# Nanobody variants against a bacterial cupin domain-containing protein

The target is a cupin domain-containing protein from bacteria.

Target sequence: MGVIHRKLPGKYEWENTDLVTYDKPTVKGVSKRVLIGPKDGATGIAMRYFEVQPGGSSAFEHHPEIHQVYVLMGRGKVLLGTEWHQIAEGDVVYIEPDEQHQLQAAPDAPLGFICVAPKP

Starting nanobody, with both chains numbered sequentially: EVQLAESGGGLVEPGGSLRLSCAASGRISRIYQMGWGRQAPGKQRELVATISSRGITGYVDSVKGRFTISRDNAKNTVYLQMNSLKPEDTAVYYCNAGLRSDDDFGDESWGQGTQVTVSS

A model of the two together, with the target as the first chain:
Amino acid sequence: MGVIHRKLPGKYEWENTDLVTYDKPTVKGVSKRVLIGPKDGATGIAMRYFEVQPGGSSAFEHHPEIHQVYVLMGRGKVLLGTEWHQIAEGDVVYIEPDEQHQLQAAPDAPLGFICVAPKP
Amino acid sequence: EVQLAESGGGLVEPGGSLRLSCAASGRISRIYQMGWGRQAPGKQRELVATISSRGITGYVDSVKGRFTISRDNAKNTVYLQMNSLKPEDTAVYYCNAGLRSDDDFGDESWGQGTQVTVSS
């Protein structure tokens, strides 16, 4: 049977999801919650919520796995290949296989986004 | 585990060139991306160039057009050709390997670092 993880009122937190934070040279001010994944019996595809604190950034990377991104709140920018693009709440982004990418929050605003990706 | 061994650093005049090398050994099948990061005095470490197993390259703006990353898959070695060096390129340069894992930002391995000094 499927599951429902209720979003807490006024927060970007969901019931029965664990917070993971990243503190390393290549990822700054980033947290993650797996919204639907292995704990729910879902395999092959994971839906995650990432939050980037103001001035923070995800990894500067490229890999075979695609990303489908929905910006849930805030604003920032995304690197696609060689160019940066401004993004804000409501925008959607597709990241191609092996495309260089990085997401950064604005200096004065957070960036929260849903990311759906294959799980290898 | 993955081990990374860098070489090629040194002292060079502005406008000069250096070529860094990094040999990977150990569980190299885990590597999905190789790259070079750098850490200048008083600054945070940053990735500056990356290369995928298929040879797709990415560069940050500050080195684009001056630095070239390449790889020799038979030797599990990556190279960073640094041309037109500037005093602001002075840093310890670290080889980096992005490793496949269950985590979204994965595991990574860093080399010991090699000093590059560009002095006027």

All structures and binding changes described here are computational predictions, not experimental observations.

1. What does Arg54Ser do? The binder's Arg54, in CDR2, forms a salt bridge with target Asp98. Prediction: binding is essentially unchanged, and the starting design remains the baseline. Serine hydrogen-bonds to the same aspartate, while binder Gln33 and Thr50 lose some packing. A neutral hydrogen bond seems able to stand in for the charge pair.

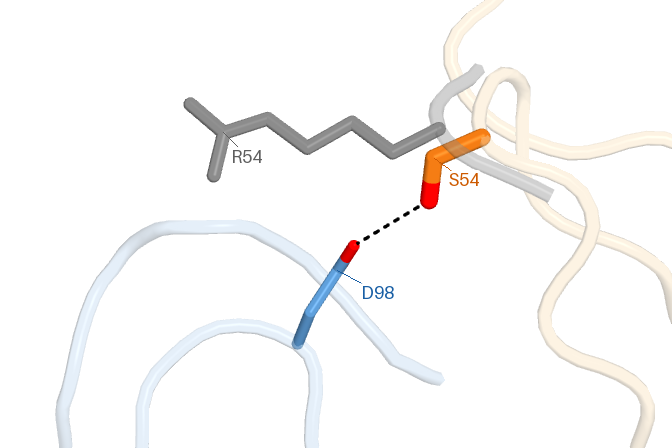
Arg54Ser beside target Asp98, with the old side chain in gray, the new one in orange and target residues in blue. The close-ups each come from a single predicted structure, whose polar contacts are dashed; a bond that most other predictions lack is treated as absent in the text.

2. How does Tyr32Asp fare? In CDR1, Tyr32 hydrogen-bonds to target Glu61 and packs against target His63. Prediction: binding stays about level, and the baseline keeps its tyrosine. The aspartate makes no lasting contact with the target, which suggests that the tyrosine's interactions add little.

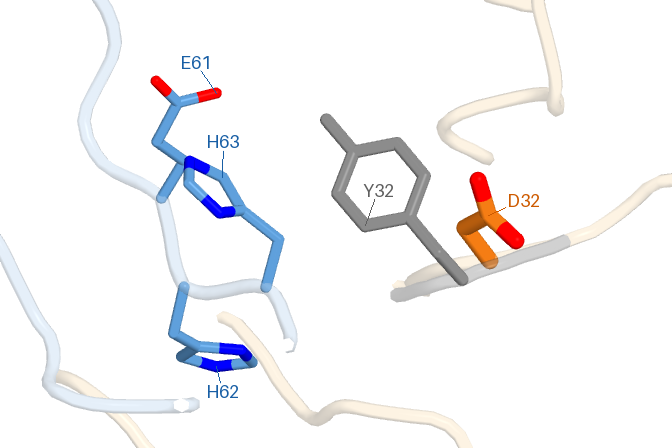
Tyr32Asp with target Glu61, His62 and His63.

3. What is the effect of Glu108Asp? This CDR3 glutamate hydrogen-bonds to target Thr26. Prediction: there is no appreciable shift in binding, so the change is not kept. The shorter acid still reaches Thr26, and binder Asp104 picks up a salt bridge with target Lys119. Either side-chain length apparently serves here.

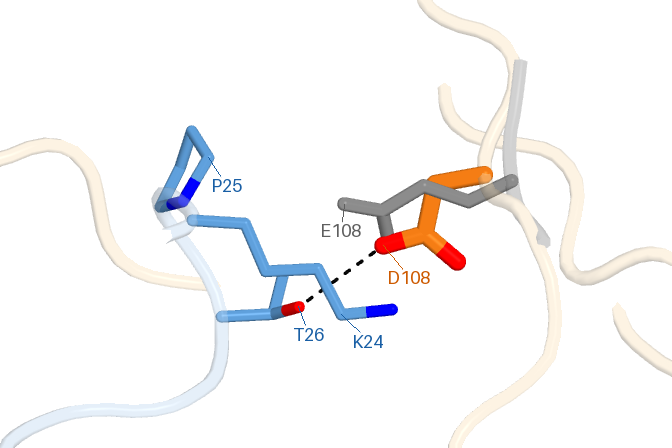
Glu108Asp with target Lys24, Pro25 and Thr26.

4. What happens with Gly106Tyr? Gly106, in CDR3, makes a backbone hydrogen bond to target Lys24. Prediction: the change boosts binding, and this variant becomes the baseline. The backbone bond survives, and the differences appear elsewhere. Binder Arg100 gains a salt bridge with target Glu65, and binder Trp110 settles against target Pro25, while binder Asp103 and Asp104 let go of target Tyr22 and Phe50, respectively. Replacing a flexible glycine with a bulky ring may favor a different arrangement of the loop.

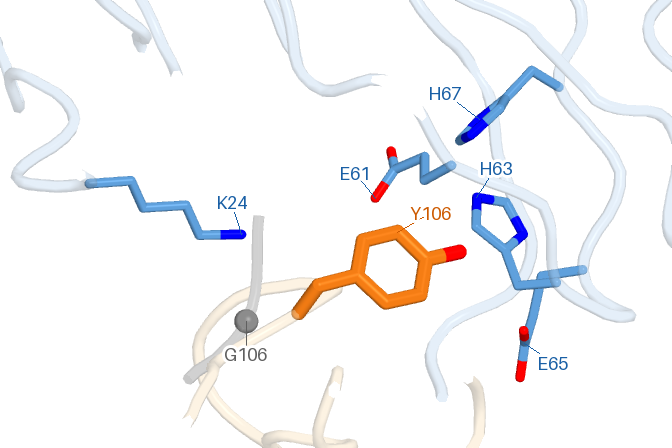
Gly106Tyr with target Lys24, Glu61, His63, Glu65 and His67.

5. How does Gly58Glu affect binding? Gly58, in CDR2, only grazes target Phe60, His62 and Gln100. Prediction: binding is sharply diminished, and the baseline stands. The model cannot place this variant on the target with confidence. A plausible explanation is that glycine lets the two surfaces approach closely, leaving no room for a long, charged side chain.

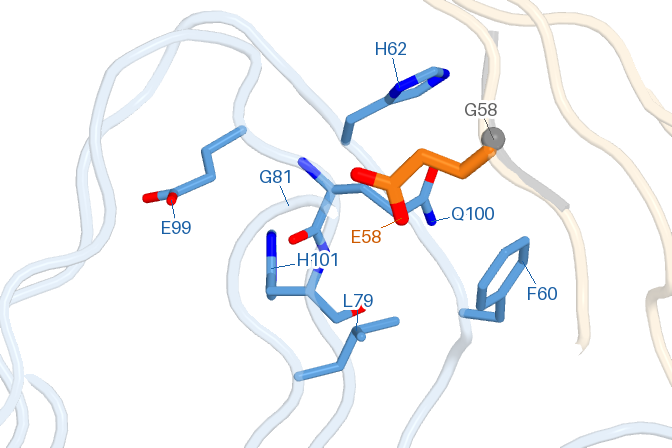
Gly58Glu laid onto the baseline's pose, with target residues including Phe60, His62 and Gln100.

6. What comes of Phe105Pro? In the current baseline, this CDR3 phenylalanine rests against target Pro120. Prediction: binding holds roughly steady, and the change is set aside. Proline packs against target Tyr22 and Phe50 instead. Its binder neighbors adjust too: Asp103 makes a backbone hydrogen bond to target Lys32, and Asp104 and Tyr106 engage target Lys24 as Glu108 leaves it. The gains and losses may cancel, and a large aromatic ring seems unnecessary here.

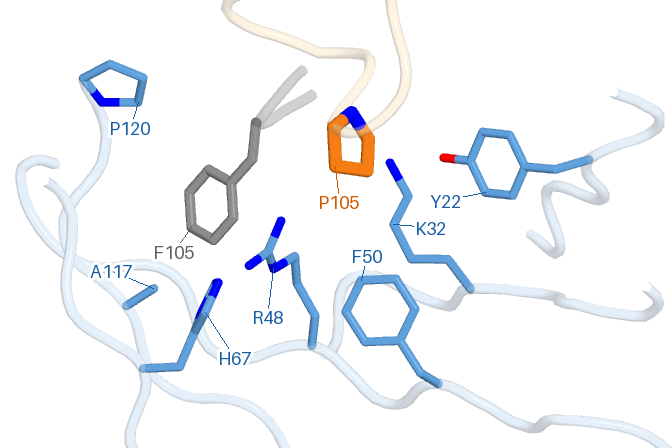
Phe105Pro with target residues including Tyr22, Lys32, Phe50 and Pro120.

7. Where does Asp107Tyr lead? Asp107, in CDR3, has only glancing contact with target Lys24. Prediction: the change greatly diminishes binding and is dropped. No reliable model of the complex emerges. So faint a contact does not explain the size of the loss, though the aspartate might help shape the loop or offer a favorable charge near the lysine.

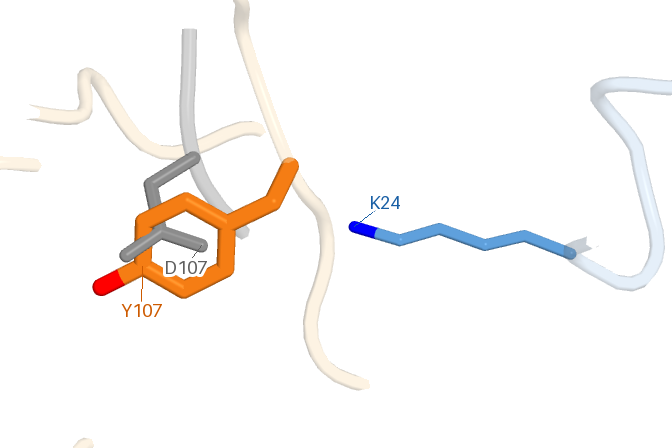
Asp107Tyr beside target Lys24.

8. What does Ile51Lys do? The binder's Ile51, in CDR2, scarcely reaches target His62. Prediction: binding is diminished, so isoleucine stays. The variant's position on the target is uncertain, and the contacts offer little explanation. This residue usually points into a nanobody's core, where a charged lysine could disturb the support for CDR2.

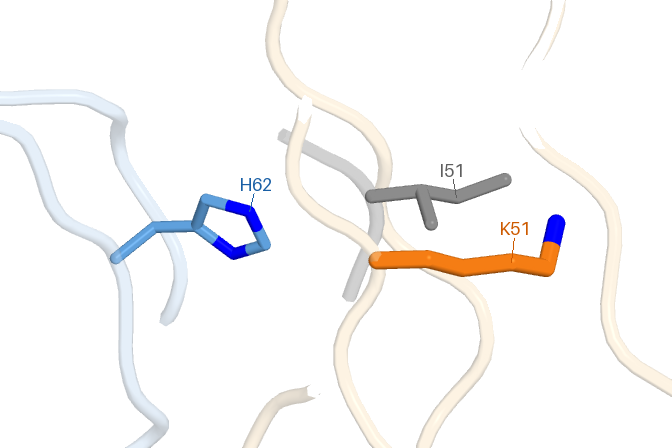
Ile51Lys beside target His62.

9. How does Tyr106Asn compare with the baseline? Like the glycine before it, binder Tyr106 hydrogen-bonds to target Lys24 through its backbone. Prediction: the swap diminishes binding, and tyrosine is retained. Asparagine preserves the backbone bond, but the salt bridge from binder Arg100 to target Glu65 disappears. That bridge accompanies tyrosine and neither of the smaller residues, suggesting that the ring helps organize CDR3.

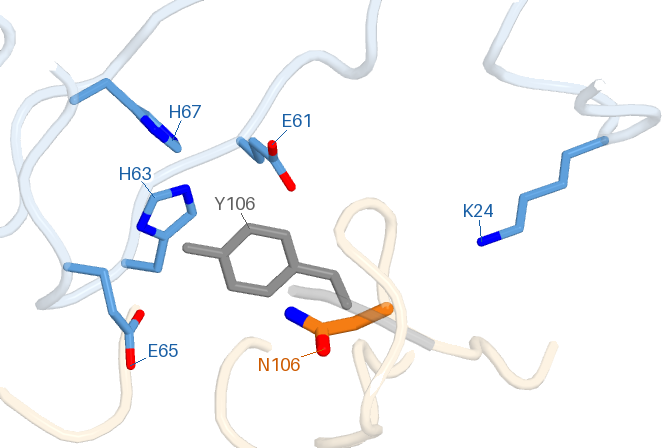
Tyr106Asn with target Lys24, Glu61, His63, Glu65 and His67.

10. What follows from Gln33Gly? In CDR1, Gln33 packs against target Glu61 and His62 and hydrogen-bonds to the histidine, including its backbone. Prediction: binding is strongly diminished, and the baseline is left as it is. The model finds no dependable way to dock the variant. Glycine supplies neither the glutamine's packing surface nor its amide group, so the change probably removes an anchor on this target loop.

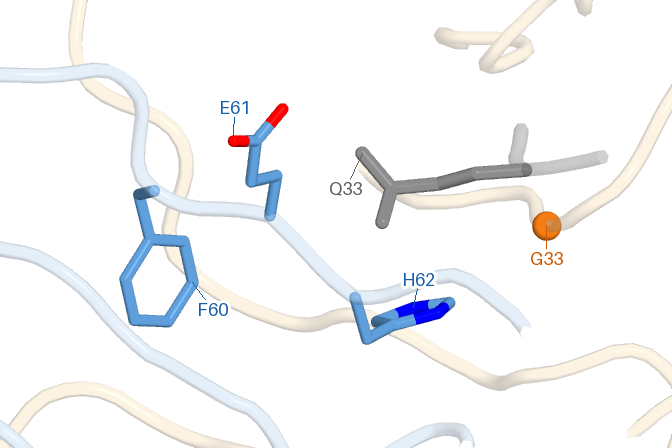
Gln33Gly with target Phe60, Glu61 and His62.

11. What is the result of Thr50Tyr? Thr50, in CDR2, lies against target Phe60 and hydrogen-bonds to target Gln100. Prediction: the change diminishes binding severely and is discarded. The modelled complex is too uncertain to assign new contacts. Threonine offers a methyl group and a hydroxyl in a compact shape, whereas tyrosine probably crowds the site and holds its hydroxyl too far out.

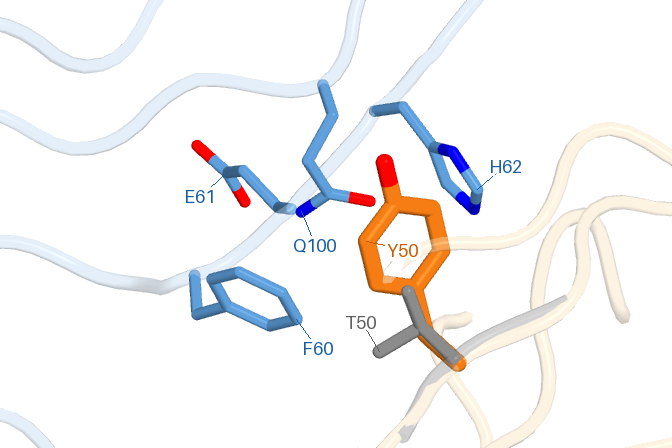
Thr50Tyr laid onto the baseline's pose, with target Phe60, Glu61, His62 and Gln100.

12. What happens with Tyr32Pro? In this baseline, binder Tyr32 hydrogen-bonds to target Glu61 and leans on target His62 and His63. Prediction: binding is much the same, and the change is not adopted. Proline has no persistent target contact. Elsewhere, binder Gln44 and Asp103 regain hydrogen bonds to target Lys28 and Tyr22, respectively, while binder Glu108 and Trp110 lose some packing. With both aspartate and proline tolerated, position 32 looks peripheral.

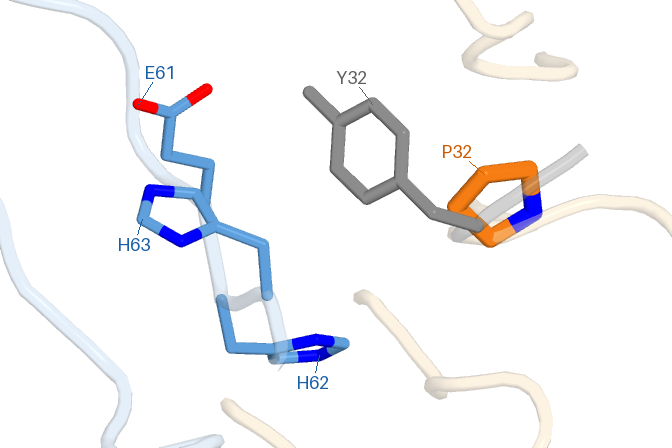
Tyr32Pro with target Glu61, His62 and His63.

13. How does Ile56Arg fare? Ile56, in CDR2, packs against target His62 and Asp98. Prediction: the effect on binding is negligible, so the baseline carries on. Arginine lies against Asp98 without forming a salt bridge, and the His62 packing is gone. Binder Ser52 gains a hydrogen bond to Asp98 and binder Phe105 meets target Lys119, but binder Glu108 leaves target Lys24. Placing opposite charges near each other is apparently not enough here.

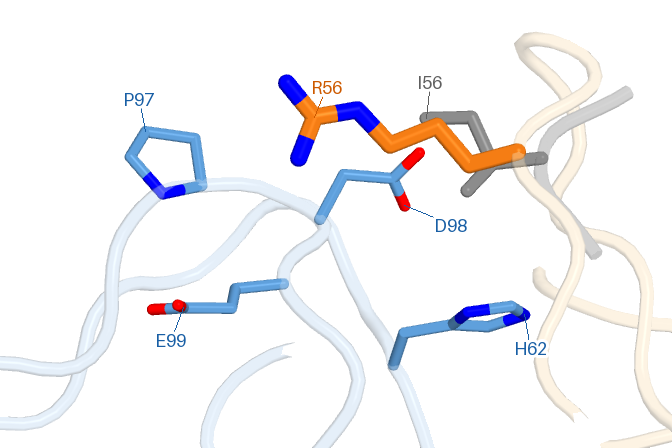
Ile56Arg with target His62, Pro97, Asp98 and Glu99.

14. What does Glu108Pro do? In the present baseline, binder Glu108 rests against target Lys24. Prediction: binding is heavily diminished, and the glutamate stays. The model gives no trustworthy arrangement of the two proteins. Aspartate was tolerated here earlier, and it keeps both the negative charge and the backbone NH. Proline removes both and restricts the backbone, any of which could unsettle this end of CDR3.

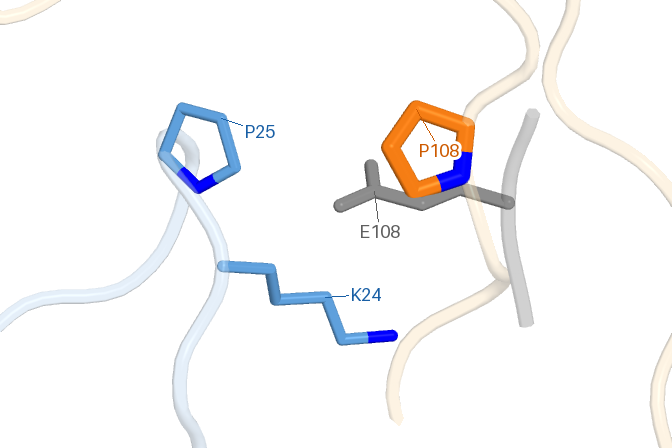
Glu108Pro with target Lys24 and Pro25.

15. What is the effect of Gly58Ala? This adds a methyl group to the CDR2 glycine that skims target Phe60, His62 and Gln100. Prediction: the change diminishes binding, though less than glutamate does, and glycine is kept. Alanine packs against Phe60 and Gln100, yet the added contact does not pay off. Both substitutions fit a tight gap in which the predicted cost grows with side-chain size.

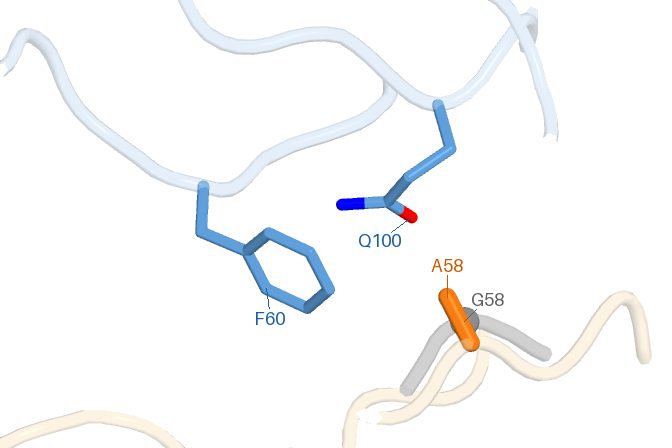
Gly58Ala with target Phe60 and Gln100.

16. Where does Phe105Val lead? Binder Phe105 is still resting against target Pro120. Prediction: valine boosts binding and is carried into a new baseline alongside Tyr106. It packs against Val20 and Tyr22 on a target strand. Binder Tyr106 now lies against target Lys24 and Val27, and binder Gln33 adds a hydrogen bond to the backbone of target Phe60. A compact, branched hydrophobic group may seat the loop better than phenylalanine does. Proline also reaches Tyr22 without a predicted gain, so valine's shape or greater backbone freedom probably matters too.

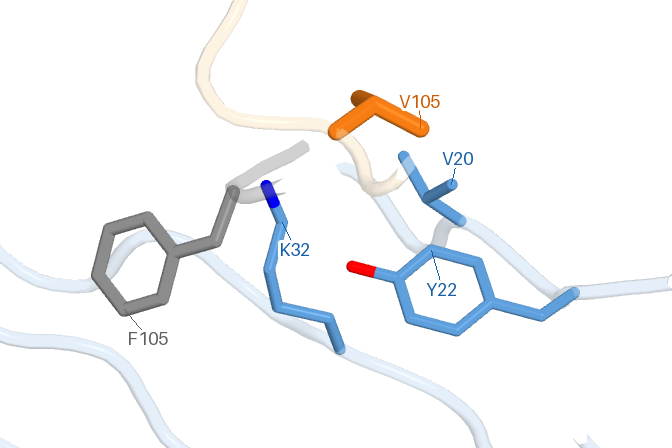
Phe105Val with target Val20, Tyr22 and Lys32, showing the old binder laid onto the new pose.

17. What comes of Arg54Leu? Binder Arg54 still forms its salt bridge with target Asp98. Prediction: binding is diminished, and arginine remains in the baseline. Leucine hardly reaches the aspartate, and binder Ile56 loses its backbone hydrogen bond to target His62. Unlike the serine tried earlier, leucine cannot hydrogen-bond through its side chain, so in this setting it probably leaves Asp98 short of a polar partner.

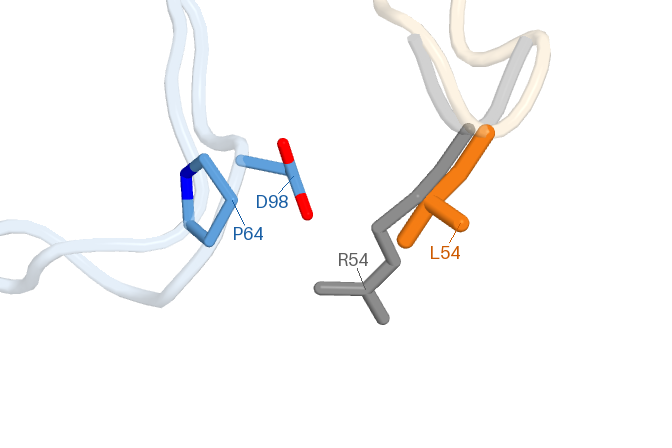
Arg54Leu with target Pro64 and Asp98.

18. How does Ile56Ser affect binding? Binder Ile56 packs against target Asp98 and makes a backbone hydrogen bond to target His62. Prediction: serine boosts binding, and the variant takes over as the baseline. Both Ser56 and binder Ser52 now hydrogen-bond to Asp98, while binder Arg54 gives up its salt bridge and packs against target Pro64. A small hydroxyl likely suits the carboxylate better than isoleucine's hydrocarbon does. The Ser52 bond also appears with Arg56, without a predicted benefit, which points to a role for Ser56's own bond or its small size.

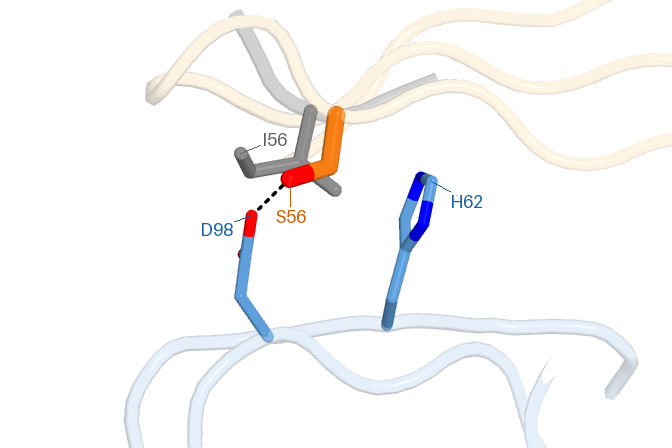
Ile56Ser with target His62 and Asp98.

19. What does Arg54Leu do with Ser56 in place? Binder Arg54 now packs against target Pro64 and Asp98, with no salt bridge. Prediction: this time the change boosts binding, and it joins the baseline. Leucine packs against the same residues. With the binder's serines satisfying Asp98, position 54 probably no longer needs to be polar, and a hydrophobic side chain suits the proline ring. The same change thus has opposite predicted effects depending on the residue two positions away.

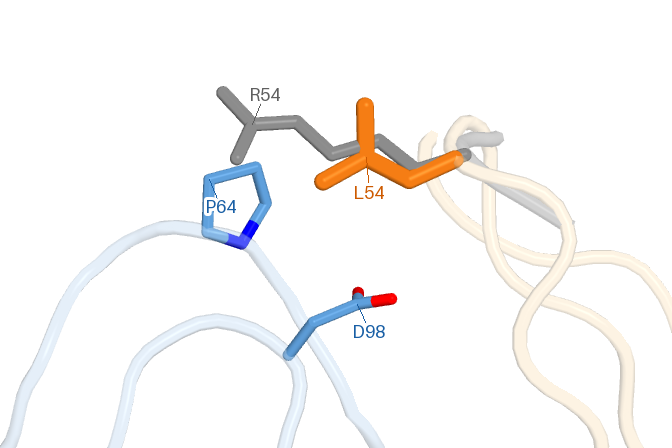
Arg54Leu in the Ser56 background, with target Pro64 and Asp98.

The best design overall combines Gly106Tyr, Phe105Val, Ile56Ser and Arg54Leu. It is predicted to bind far better than the starting nanobody, and its interface is modelled with confidence.

Final sequence: EVQLAESGGGLVEPGGSLRLSCAASGRISRIYQMGWGRQAPGKQRELVATISSLGSTGYVDSVKGRFTISRDNAKNTVYLQMNSLKPEDTAVYYCNAGLRSDDDVYDESWGQGTQVTVSS

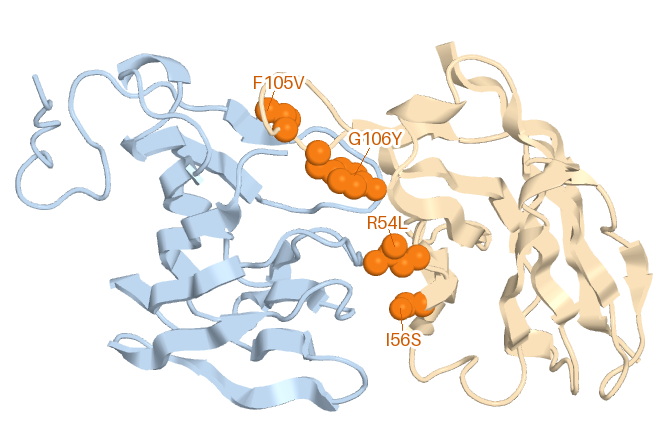
The whole final complex, with the target in pale blue, the binder in pale orange and the side chains that differ from the start as orange spheres.

So what does this target want from a binder? Along the target loop from Phe60 to His62, and at nearby Gln100, the predictions favor a close, polar fit. Binder Gln33 reaches the loop's backbone, compact Thr50 both packs and hydrogen-bonds, and Gly58 appears to leave needed space. At target Asp98, they favor a hydrogen-bonding partner, with Ser52 and Ser56 filling that role in the final design. Once those are in place, leucine is preferred to arginine at binder position 54, against target Pro64.

In CDR3, the predictions favor a small, branched hydrophobic residue at 105 against target Val20 and Tyr22. They also favor tyrosine at 106, which ends up against target Tyr22, Lys24, Val27 and Ala59. Complementary charges surround this patch: binder Arg100 pairs with target Glu65, binder Asp104 with target Arg48, and binder Asp107 with target Lys24, although the first two were never changed directly. Binder position 108 accepts either acid in the starting design, and position 32 is forgiving.

The predictions argue against adding a side chain at binder position 58, stripping the one at 33, or introducing tyrosine at 50 or 107, lysine at 51 or proline at 108. They also disfavor leucine at 54 until target Asp98 has other polar partners.